Antibody swaps against a Flavobacterium DUF1795 protein

The surface this antibody Fv covers on its target, a DUF1795 domain-containing protein from Flavobacterium, is made of strands, neighboring loops and a helical stretch. All structures and binding outcomes here are computed predictions, not measurements.

Target: MEVNYAALKIAVPENYIAKSEFEIGNDLFSAQSMYLSSEMFYSNIKDQILAQMESQLPLTEIGTVTFKSKGEGFSGKKYKVNDYGYVIYASGIVNKQSLILNLGFRKEPKSNDDLDGLMKNFILF

Starting antibody: VH: QVQLQESGGDLVKPGGSLRLSCAASGFTFSGYAMNWVRQAPGKGLEWLSSIGRKGSLTNYADSVKGRFTISRDNAKNSLYLQMNSLRAEDTAVYYCARLKFYDYFHYYFDYWGQGTLVTVSS VL: QSALTQPPSASGSPGQSVTISCTGTSSDVGRFYSVSWYQQHPGKAPKLMIYEVSERPSGVPDRFSGSKSGNTASLTVSGLQAEDEADYFCSSYAIIIPLVFGGGTKLTVL

Co-folded model of the target and the binder:
């Protein structure tokens, strides 16, 4: 099974499920891709979406983050989600497509050694 | 048993104001984001506003932004909607709804009140 | 704000199955991350029947099932009973708007 990430094909390993064309995960990791027009990407819409998430979800900000996704620079914030796990909310441009990545982790990744092969399609420190 | 009960619906003239209340019981109210949703007669459901657990983060549908204000009092287990500059198109049954998140990114309304009717008419 | 599209009505005879669709527009990226279905009897509050596309809350009969394919979610009610006659609303969220509802489907049991 394959999914598209910024019009790039990603093979779905047997231990993962493609929940939709925009979301892939298992019990340890989830990646959600939200594509924006260039106008929306360079506006305050990303901050508005994040504020909505913060109003509706039990997030605690724990820092900022930068990483590469398919070689392109992403920046954003890290959150602890109650006692459930961790979320990275970041934005960047991959293959000429502007997007927000929401990455959920059961355990906070500290380095590339904490990432499996599928995770590395979305995030490399 | 989770219960939500709206009150304060009334007949008002255009341009008037009204304050709705939602009394919560049977759960830890301060642990949940809360929402208002309305349903015009014979029509579907329209989300209006959300408020975070602490009451400091709010969001509004464009149709009510600037006219409606959501608030909560966690000590009284109560949710409020202040409605100003009312229009005929605001005529609806108004529901409060509890937001439940499933995991990192997914949420839904697991409990609803019975609703309170607001009629805006000359 | 974009709406989810549902057929305005559906019908079936007791014991049969009926499927109600819920379709987002192509401009509403991410609309189907959290598809839920609500049942509403006349004069009553909505009741959650399905969450996360296919999950049933405790107390909802297993004759209610949900699925999704592409940009279309479906609610299937099998073994129709008279008490299933109600309005059914789908819900999901859009990138900018936290939650959107479909226009509703009136299910009639013949």
């Amino acid at each position: 099974m394959e999914v598209n990430y910024a019009a790039l094909k990603i093979a779905v390993p047997e231990n993962y499920i493609a929940k939709s064309e925009f979301e892939i995960g298992n019990d340890l990791f989830s990646a959600q891709s939200m594509y924006l027009s260039s106008e929306m990407f360079y506006s305050n819409i990303k901050d508005q979406i994040l504020a909505q998430m913060e109003s509706q979800l039990p997030l605690t900000e724990i820092g900022t983050v930068t990483f590469k996704s398919k070689g392109e620079g992403f920046s954003g914030k890290k959150y602890k989600v109650n006692d459930y796990g961790y979320v990275i909310y970041a934005s960047g441009i991959v293959n000429k497509q502007s997007l927000i990545l929401n990455l959920g982790f059961r355990k906070e990744p500290k380095s590339n050694d904490d990432l499996d092969g599928l995770m590395k399609n979305f995030i490399l420190f | 048993q989770v219960q939500l009960q709206e009150s304060g619906g009334d007949l008002v003239k255009p341009g008037g104001s009204l304050r709705l209340s939602c009394a919560a019981s049977g759960f830890t109210f301060s642990g949940y984001a809360m929402n208002w949703v309305r349903q015009a007669p014979g029509k579907g459901l329209e989300w209006l506003s959300s408020i975070g657990r602490k009451g400091s983060l709010t969001n509004y549908a464009d149709s009510v932004k600037g006219r409606f204000t959501i608030s909560r009092d966690n000590a009284k287990n109560s949710l409020y909607l202040q409605m100003n500059s009312l229009r005929a198109e605001d005529t609806a049954v108004y529901y409060c709804a509890r937001l439940k998140f499933y995991d990192y990114f997914h949420y839904y309304f697991d409990y609803w009140g019975q609703g309170t009717l607001v009629t805006v008419s000359s | 704000q974009s709406a989810l599209t549902q057929p305005p009505s559906a019908s079936g005879s007791p014991g049969q199955s009926v499927t109600i669709s819920c379709t987002g527009t192509s401009s509403d990226v991410g609309r189907f991350y959290s598809v839920s279905w609500y049942q509403q009897h006349p004069g009553k509050a909505p009741k959650l029947m399905i969450y996360e596309v296919s999950e049933r809350p405790s107390g909802v009969p297993d004759r209610f099932s949900g699925s999704k394919s592409g940009n279309t979610a479906s609610l299937t009610v099998s073994g129709l009973q008279a008490e299933d006659e109600a309005d059914y609303f789908c819900s999901s969220y859009a990138i900018i708007i936290p939650l959107v509802f479909g226009g509703g489907t009136k299910l009639t049991v013949l």

H: and L: mark the antibody's heavy and light chains, and unprefixed residues belong to the target. Numbering runs sequentially along each chain.

The starting antibody has no reliable pose, so its contacts are unknown. Do H:R53L in CDR-H2, H:Y104W in CDR-H3 and L:R31Y in CDR-L1 together hurt or help predicted binding?

Prediction: They help, and this mutant becomes the current lead. H:L53 rests on P58, L:Y31 on F22, and H:W104 against S30, Y84, G104, F105 and R106. Trading arginines for uncharged side chains plausibly suits the nonpolar P58 and F22, though no single swap can take the credit.

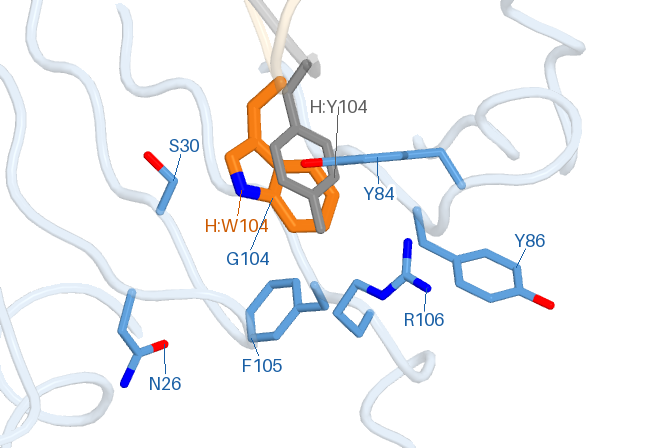
H:Y104W near S30, Y84 and F105, with the old side chain gray, the new one orange and target residues blue. Throughout, dashed lines are the polar contacts of just the one model drawn; only those that persist from model to model count as bonds in the text.

H:L53 touches P58, while H:F105 in CDR-H3 covers S30, Q32, V87, N102 and L103. Would a mutant with H:L53E and H:F105S be preferred over the current lead?

Prediction: No, the lead should bind far better. No dependable pose remains. Charge beside proline, the loss of a ring lying across the strands, or both could be responsible.

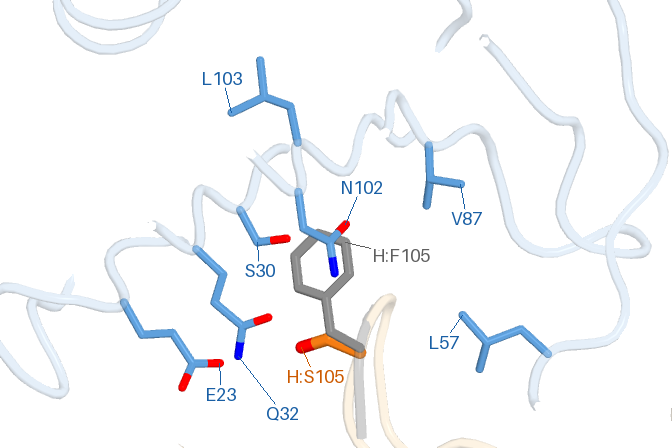
H:F105S beside target S30, Q32, V87 and N102.

H:A33 in CDR-H1 sits against Q56. Is the H:A33L mutant expected to bind worse than the lead?

Prediction: Yes, far worse. The antibody has no settled placement, perhaps because leucine needs more room than this spot offers.

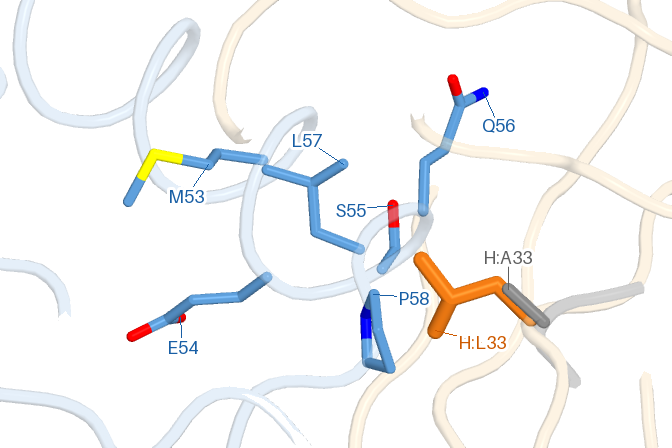
H:A33L laid onto the earlier pose, near target Q56 and L57.

H:S50 in CDR-H2 hydrogen-bonds to S55, and L:I95 in CDR-L3 contacts M34, L36 and I49. Could H:S50L with L:I95E weaken the modelled interaction?

Prediction: Yes, it likely weakens it greatly. No convincing pose emerges. One swap removes a hydrogen-bonding hydroxyl and the other brings charge to a hydrophobic patch, so either may be costly.

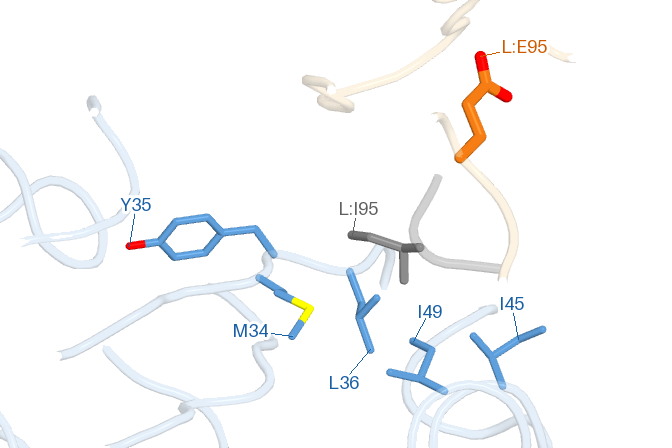
L:I95E laid onto the earlier pose, near target M34, L36 and I49.

H:F101 in CDR-H3 touches L57, P58, V81 and Y84. What does H:F101V do to predicted affinity?

Prediction: It raises it, and the swap is kept. Valine still meets P58 and Y84. The H:G31 backbone gains a hydrogen bond to N82 and H:W104 reaches L28, although hydrogen bonds to Q56 and Y84 are lost elsewhere. The smaller side chain may let neighboring loops settle better.

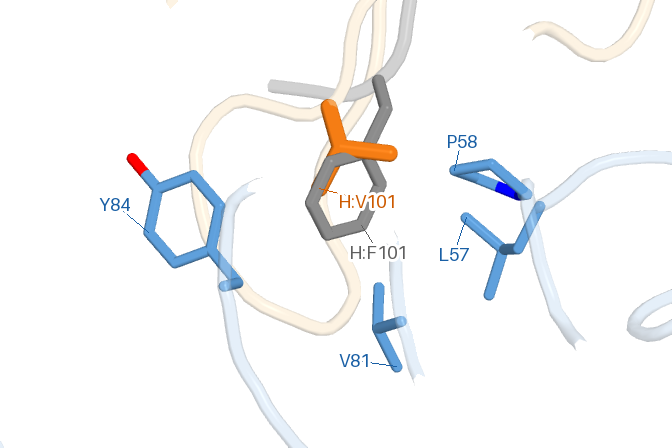
H:F101V among target L57, P58, V81 and Y84.

H:W104 now spreads across a patch including L28, F29, Y84 and V87 and hydrogen-bonds to the F105 backbone, while L:F32 in CDR-L1 makes no lasting target contact. Say whether H:W104L with L:F32S hurts or helps predicted binding.

Prediction: It hurts badly. The pose becomes uncertain. Leucine probably cannot replace the broad ring, though L:F32 might also matter by supporting its own loop.

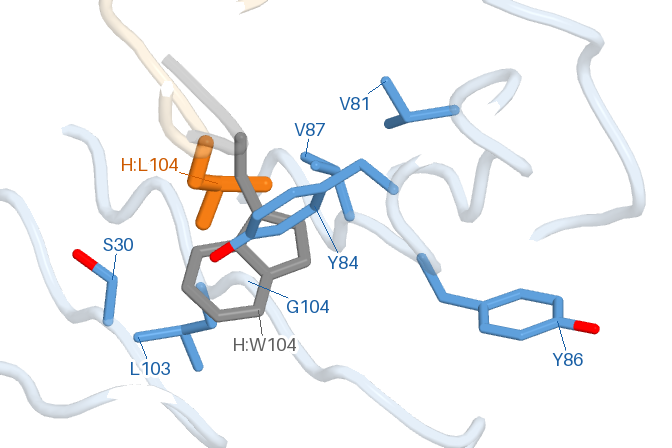
H:W104L near target S30, Y84, V87 and G104.

H:D103 in CDR-H3 forms a salt bridge with K19 but lies near the similarly charged E23. Would H:D103L be preferred over the current lead?

Prediction: No, the lead is expected to bind much better. The salt bridge disappears, leaving a hydrogen bond from the leucine's backbone to Y84. This charged neighborhood seems to need a side chain capable of polar contacts.

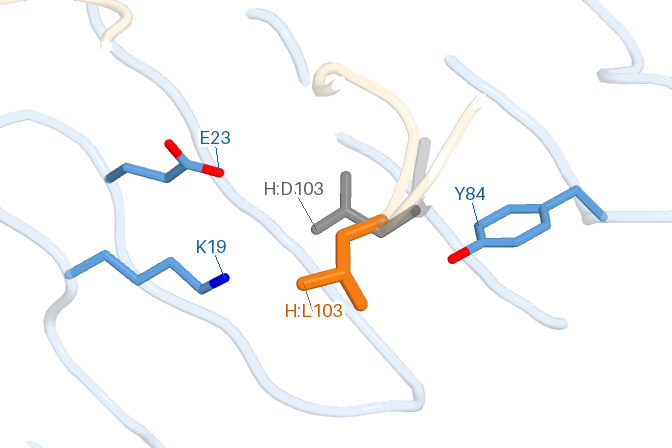
H:D103L with target K19, E23 and Y84.

H:L99 in CDR-H3 leans on Q56. Is H:L99T worse than the lead in modelled binding?

Prediction: No, it is far better and becomes the lead. Threonine only grazes Q56, but H:A33 gains contact with Q56 and L57, and H:S50 with S55. A smaller, polar residue may let this end of the target helix nestle closer.

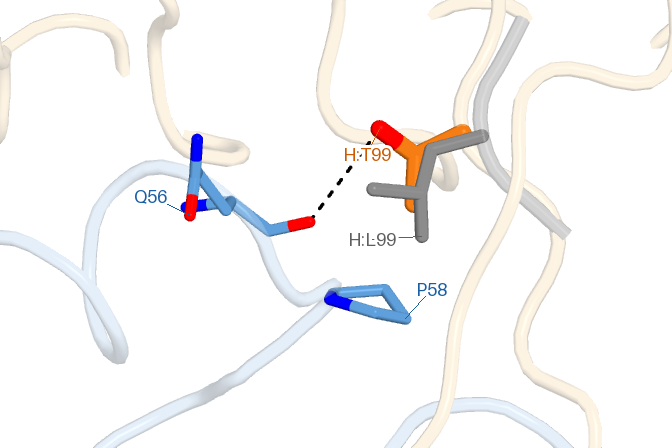
H:L99T near target Q56 and P58.

L:A94 in CDR-L3 hydrogen-bonds to Q52 through its backbone. Could L:A94G weaken the predicted interaction?

Prediction: Unlikely; it should stay similar, and the lead is unchanged. Glycine keeps the bond, and L:I96 picks up I45. The methyl group appears dispensable.

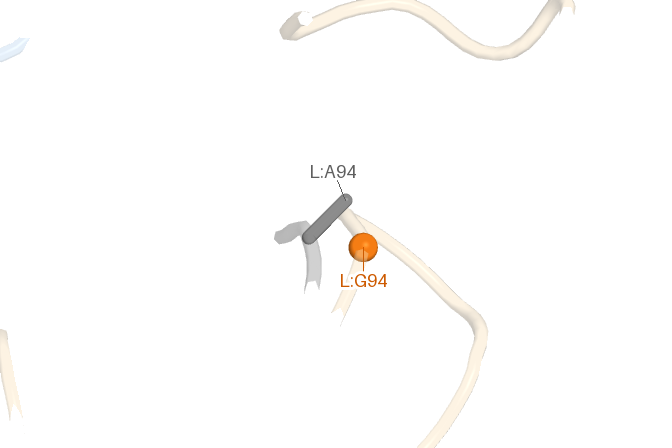
Close-up of L:A94G, with no target residue near enough to draw.

H:A33 contacts Q56 and L57, H:L53 contacts P58, and the backbone of H:Y102 in CDR-H3 bonds to Y84. What do H:A33L, H:L53N and H:Y102A together do to computed affinity?

Prediction: They reduce it sharply. No trustworthy pose is found. H:A33L was already damaging alone and may suffice, so the other swaps cannot be judged.

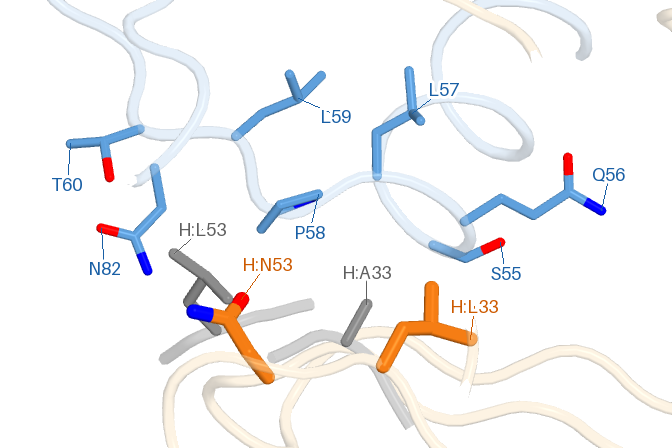
H:A33L and H:L53N near target Q56, L57 and P58.

H:Y102 makes that backbone bond to Y84, and L:L99 in CDR-L3 just brushes Q56. Say whether H:Y102N with L:L99F hurts or helps predicted binding.

Prediction: It hurts. H:N102 hardly reaches Y84, and L:F99 only skims Q52. New hydrogen bonds to Q56 appear elsewhere, but the backbone bonds from H:G31 to N82 and H:I51 to S55 vanish, suggesting that the loops sit less well.

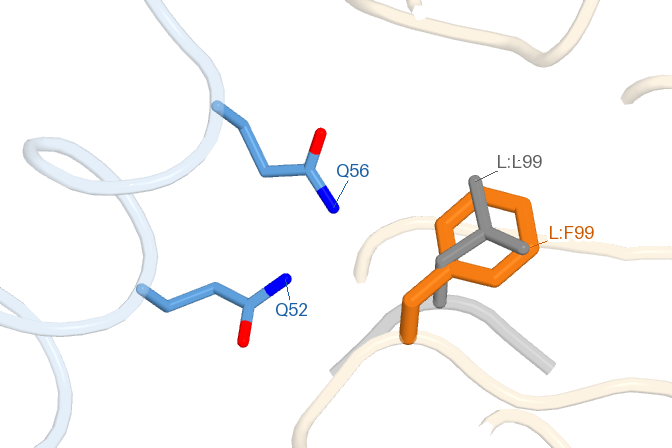
L:L99F beside target Q52 and Q56.

H:A33 and the CDR-H3 residue H:Y107 both touch Q56 and L57, the tyrosine also hydrogen-bonding to Q56, while L:I96 in CDR-L3 meets I49. Would a mutant with H:A33W, H:Y107N and L:I96F be preferred over the lead?

Prediction: No, the lead should bind far better. The mutant cannot be placed reliably. Crowding by tryptophan is a likely cause, though the other swaps may contribute.

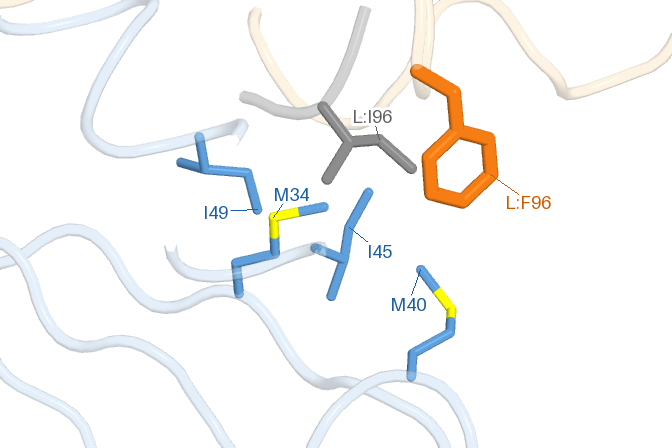
L:I96F laid onto the earlier pose, near target M34, I45 and I49.

H:L57 in CDR-H2 rests on E54, and H:W104 fills its broad patch around Y84. Is a mutant with H:L57Y and H:W104A predicted to bind worse than the lead?

Prediction: Yes, worse. The antibody adopts a different pose, with H:Y57 against A51, Q52 and S55, hydrogen-bonding to Q52, and H:A104 against Y89 and N102. Losing the large ring may release an anchor of the earlier arrangement.

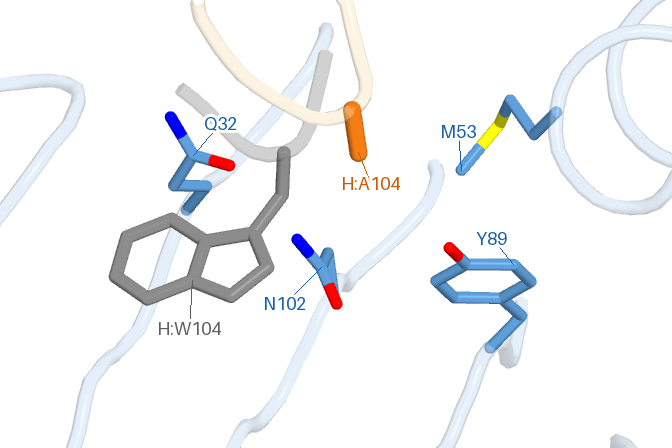
H:W104A near target Y89 and N102, with the old binder laid onto the new pose.

The methyl of H:A33 lies against Q56 and L57. Could H:A33D weaken the modelled interaction?

Prediction: Yes, probably severely. No clear pose survives. Aspartate adds both bulk and a charge that may be hard to bury here.

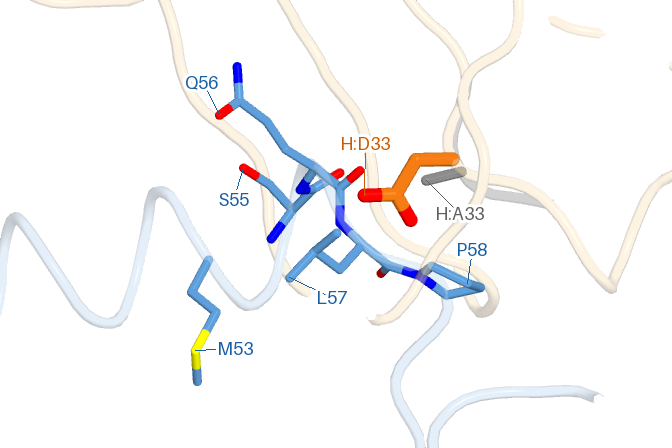
H:A33D laid onto the earlier pose, near target S55, Q56 and L57.

L:I95 sits against Q32, M34 and I49. What does L:I95G do to predicted affinity?

Prediction: It reduces it greatly. Glycine offers only a backbone hydrogen bond to Q52. A new salt bridge from L:E52 to K19 apparently cannot repay the lost hydrophobic packing.

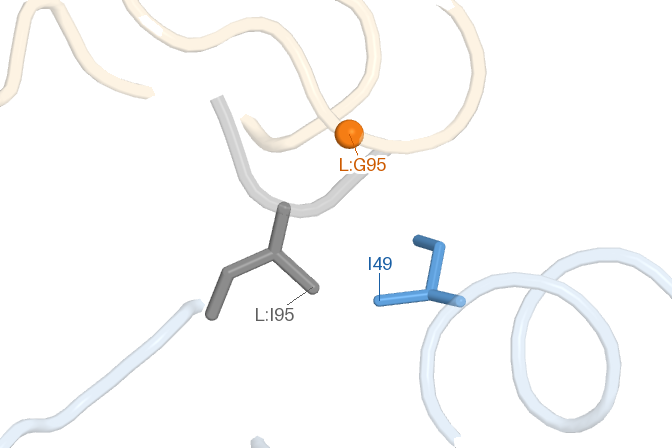
L:I95G near target I49, with the old binder laid onto the new pose.

H:A33 still adjoins Q56 and L57 in the lead. Say whether H:A33N hurts or helps computed binding.

Prediction: It hurts greatly, leaving no reliable pose. Neutral asparagine fares like charged aspartate and nonpolar leucine, which points to size as the shared problem.

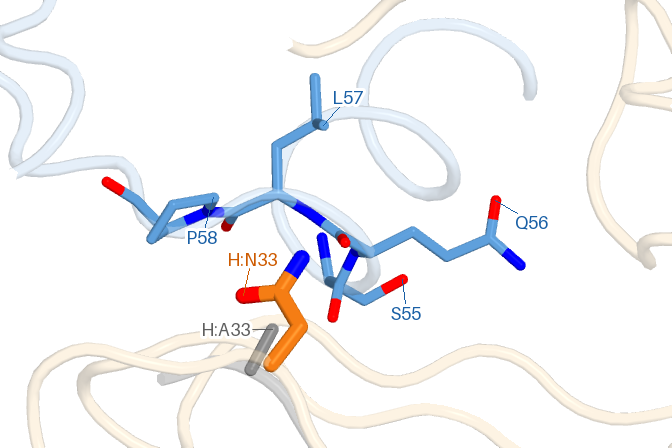
H:A33N laid onto the earlier pose, near target Q56, L57 and P58.

H:D103 pairs with K19, lies near E23 and touches Y84, while H:W104 covers its patch and bonds to the F105 backbone. Would H:D103R with H:W104F be preferred over the current lead?

Prediction: Yes, it should bind better, and both swaps are kept. Although close to the positive K19, arginine forms a salt bridge with D27 and hydrogen-bonds to the N26 backbone. K19 now pairs with L:E52, and H:H106 touches E23. Phenylalanine keeps most of tryptophan's packing without its hydrogen bond. The rearranged charge pairs may explain the gain, but neither swap is tested alone.

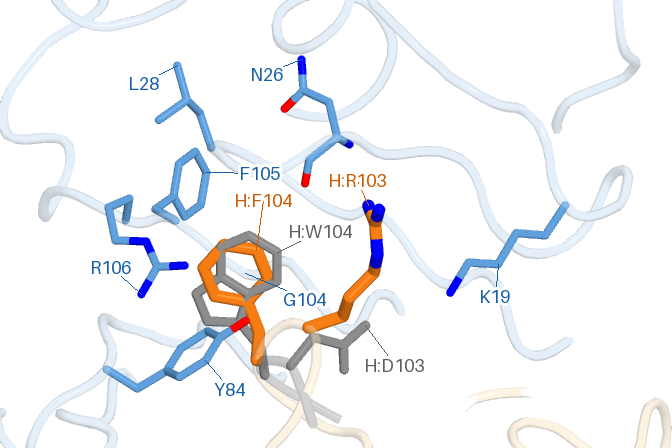
H:D103R and H:W104F among target K19, N26, L28, Y84 and F105.

This mutant is the best overall, with a confidently modelled interface and far better predicted binding than the start. It carries H:R53L, H:L99T, H:F101V, H:D103R, H:Y104F and L:R31Y.

Final antibody: VH: QVQLQESGGDLVKPGGSLRLSCAASGFTFSGYAMNWVRQAPGKGLEWLSSIGLKGSLTNYADSVKGRFTISRDNAKNSLYLQMNSLRAEDTAVYYCARTKVYRFFHYYFDYWGQGTLVTVSS VL: QSALTQPPSASGSPGQSVTISCTGTSSDVGYFYSVSWYQQHPGKAPKLMIYEVSERPSGVPDRFSGSKSGNTASLTVSGLQAEDEADYFCSSYAIIIPLVFGGGTKLTVL

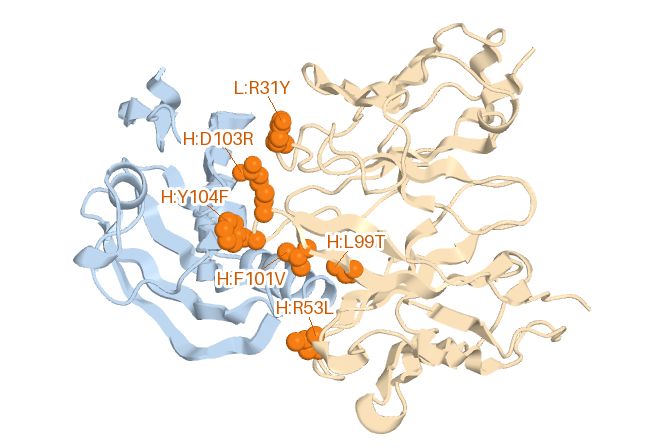
The final complex, with the target pale blue, the binder pale orange and side chains that differ from the start as orange spheres.

The predictions favor an interface centered on CDR-H3, with aromatic rings at H:104, against L28, F29 and Y84, and at H:105, against S30, Q32 and N102. Around them, they favor nonpolar or aromatic contacts from H:53 to P58, L:31 to F22, and L:95 to M34 and I49. H:103 does best with a charged side chain that finds a partner. Near Q56, L57 and P58, where H:Y107 also makes contact, compact residues are preferred: alanine at H:33, threonine at H:99 and valine at H:101. The predictions argue against enlarging H:33, putting leucine at H:103, removing the rings at H:104 or H:105, and stripping or charging L:95, although the evidence on the rings and on charge at L:95 comes only from combined swaps.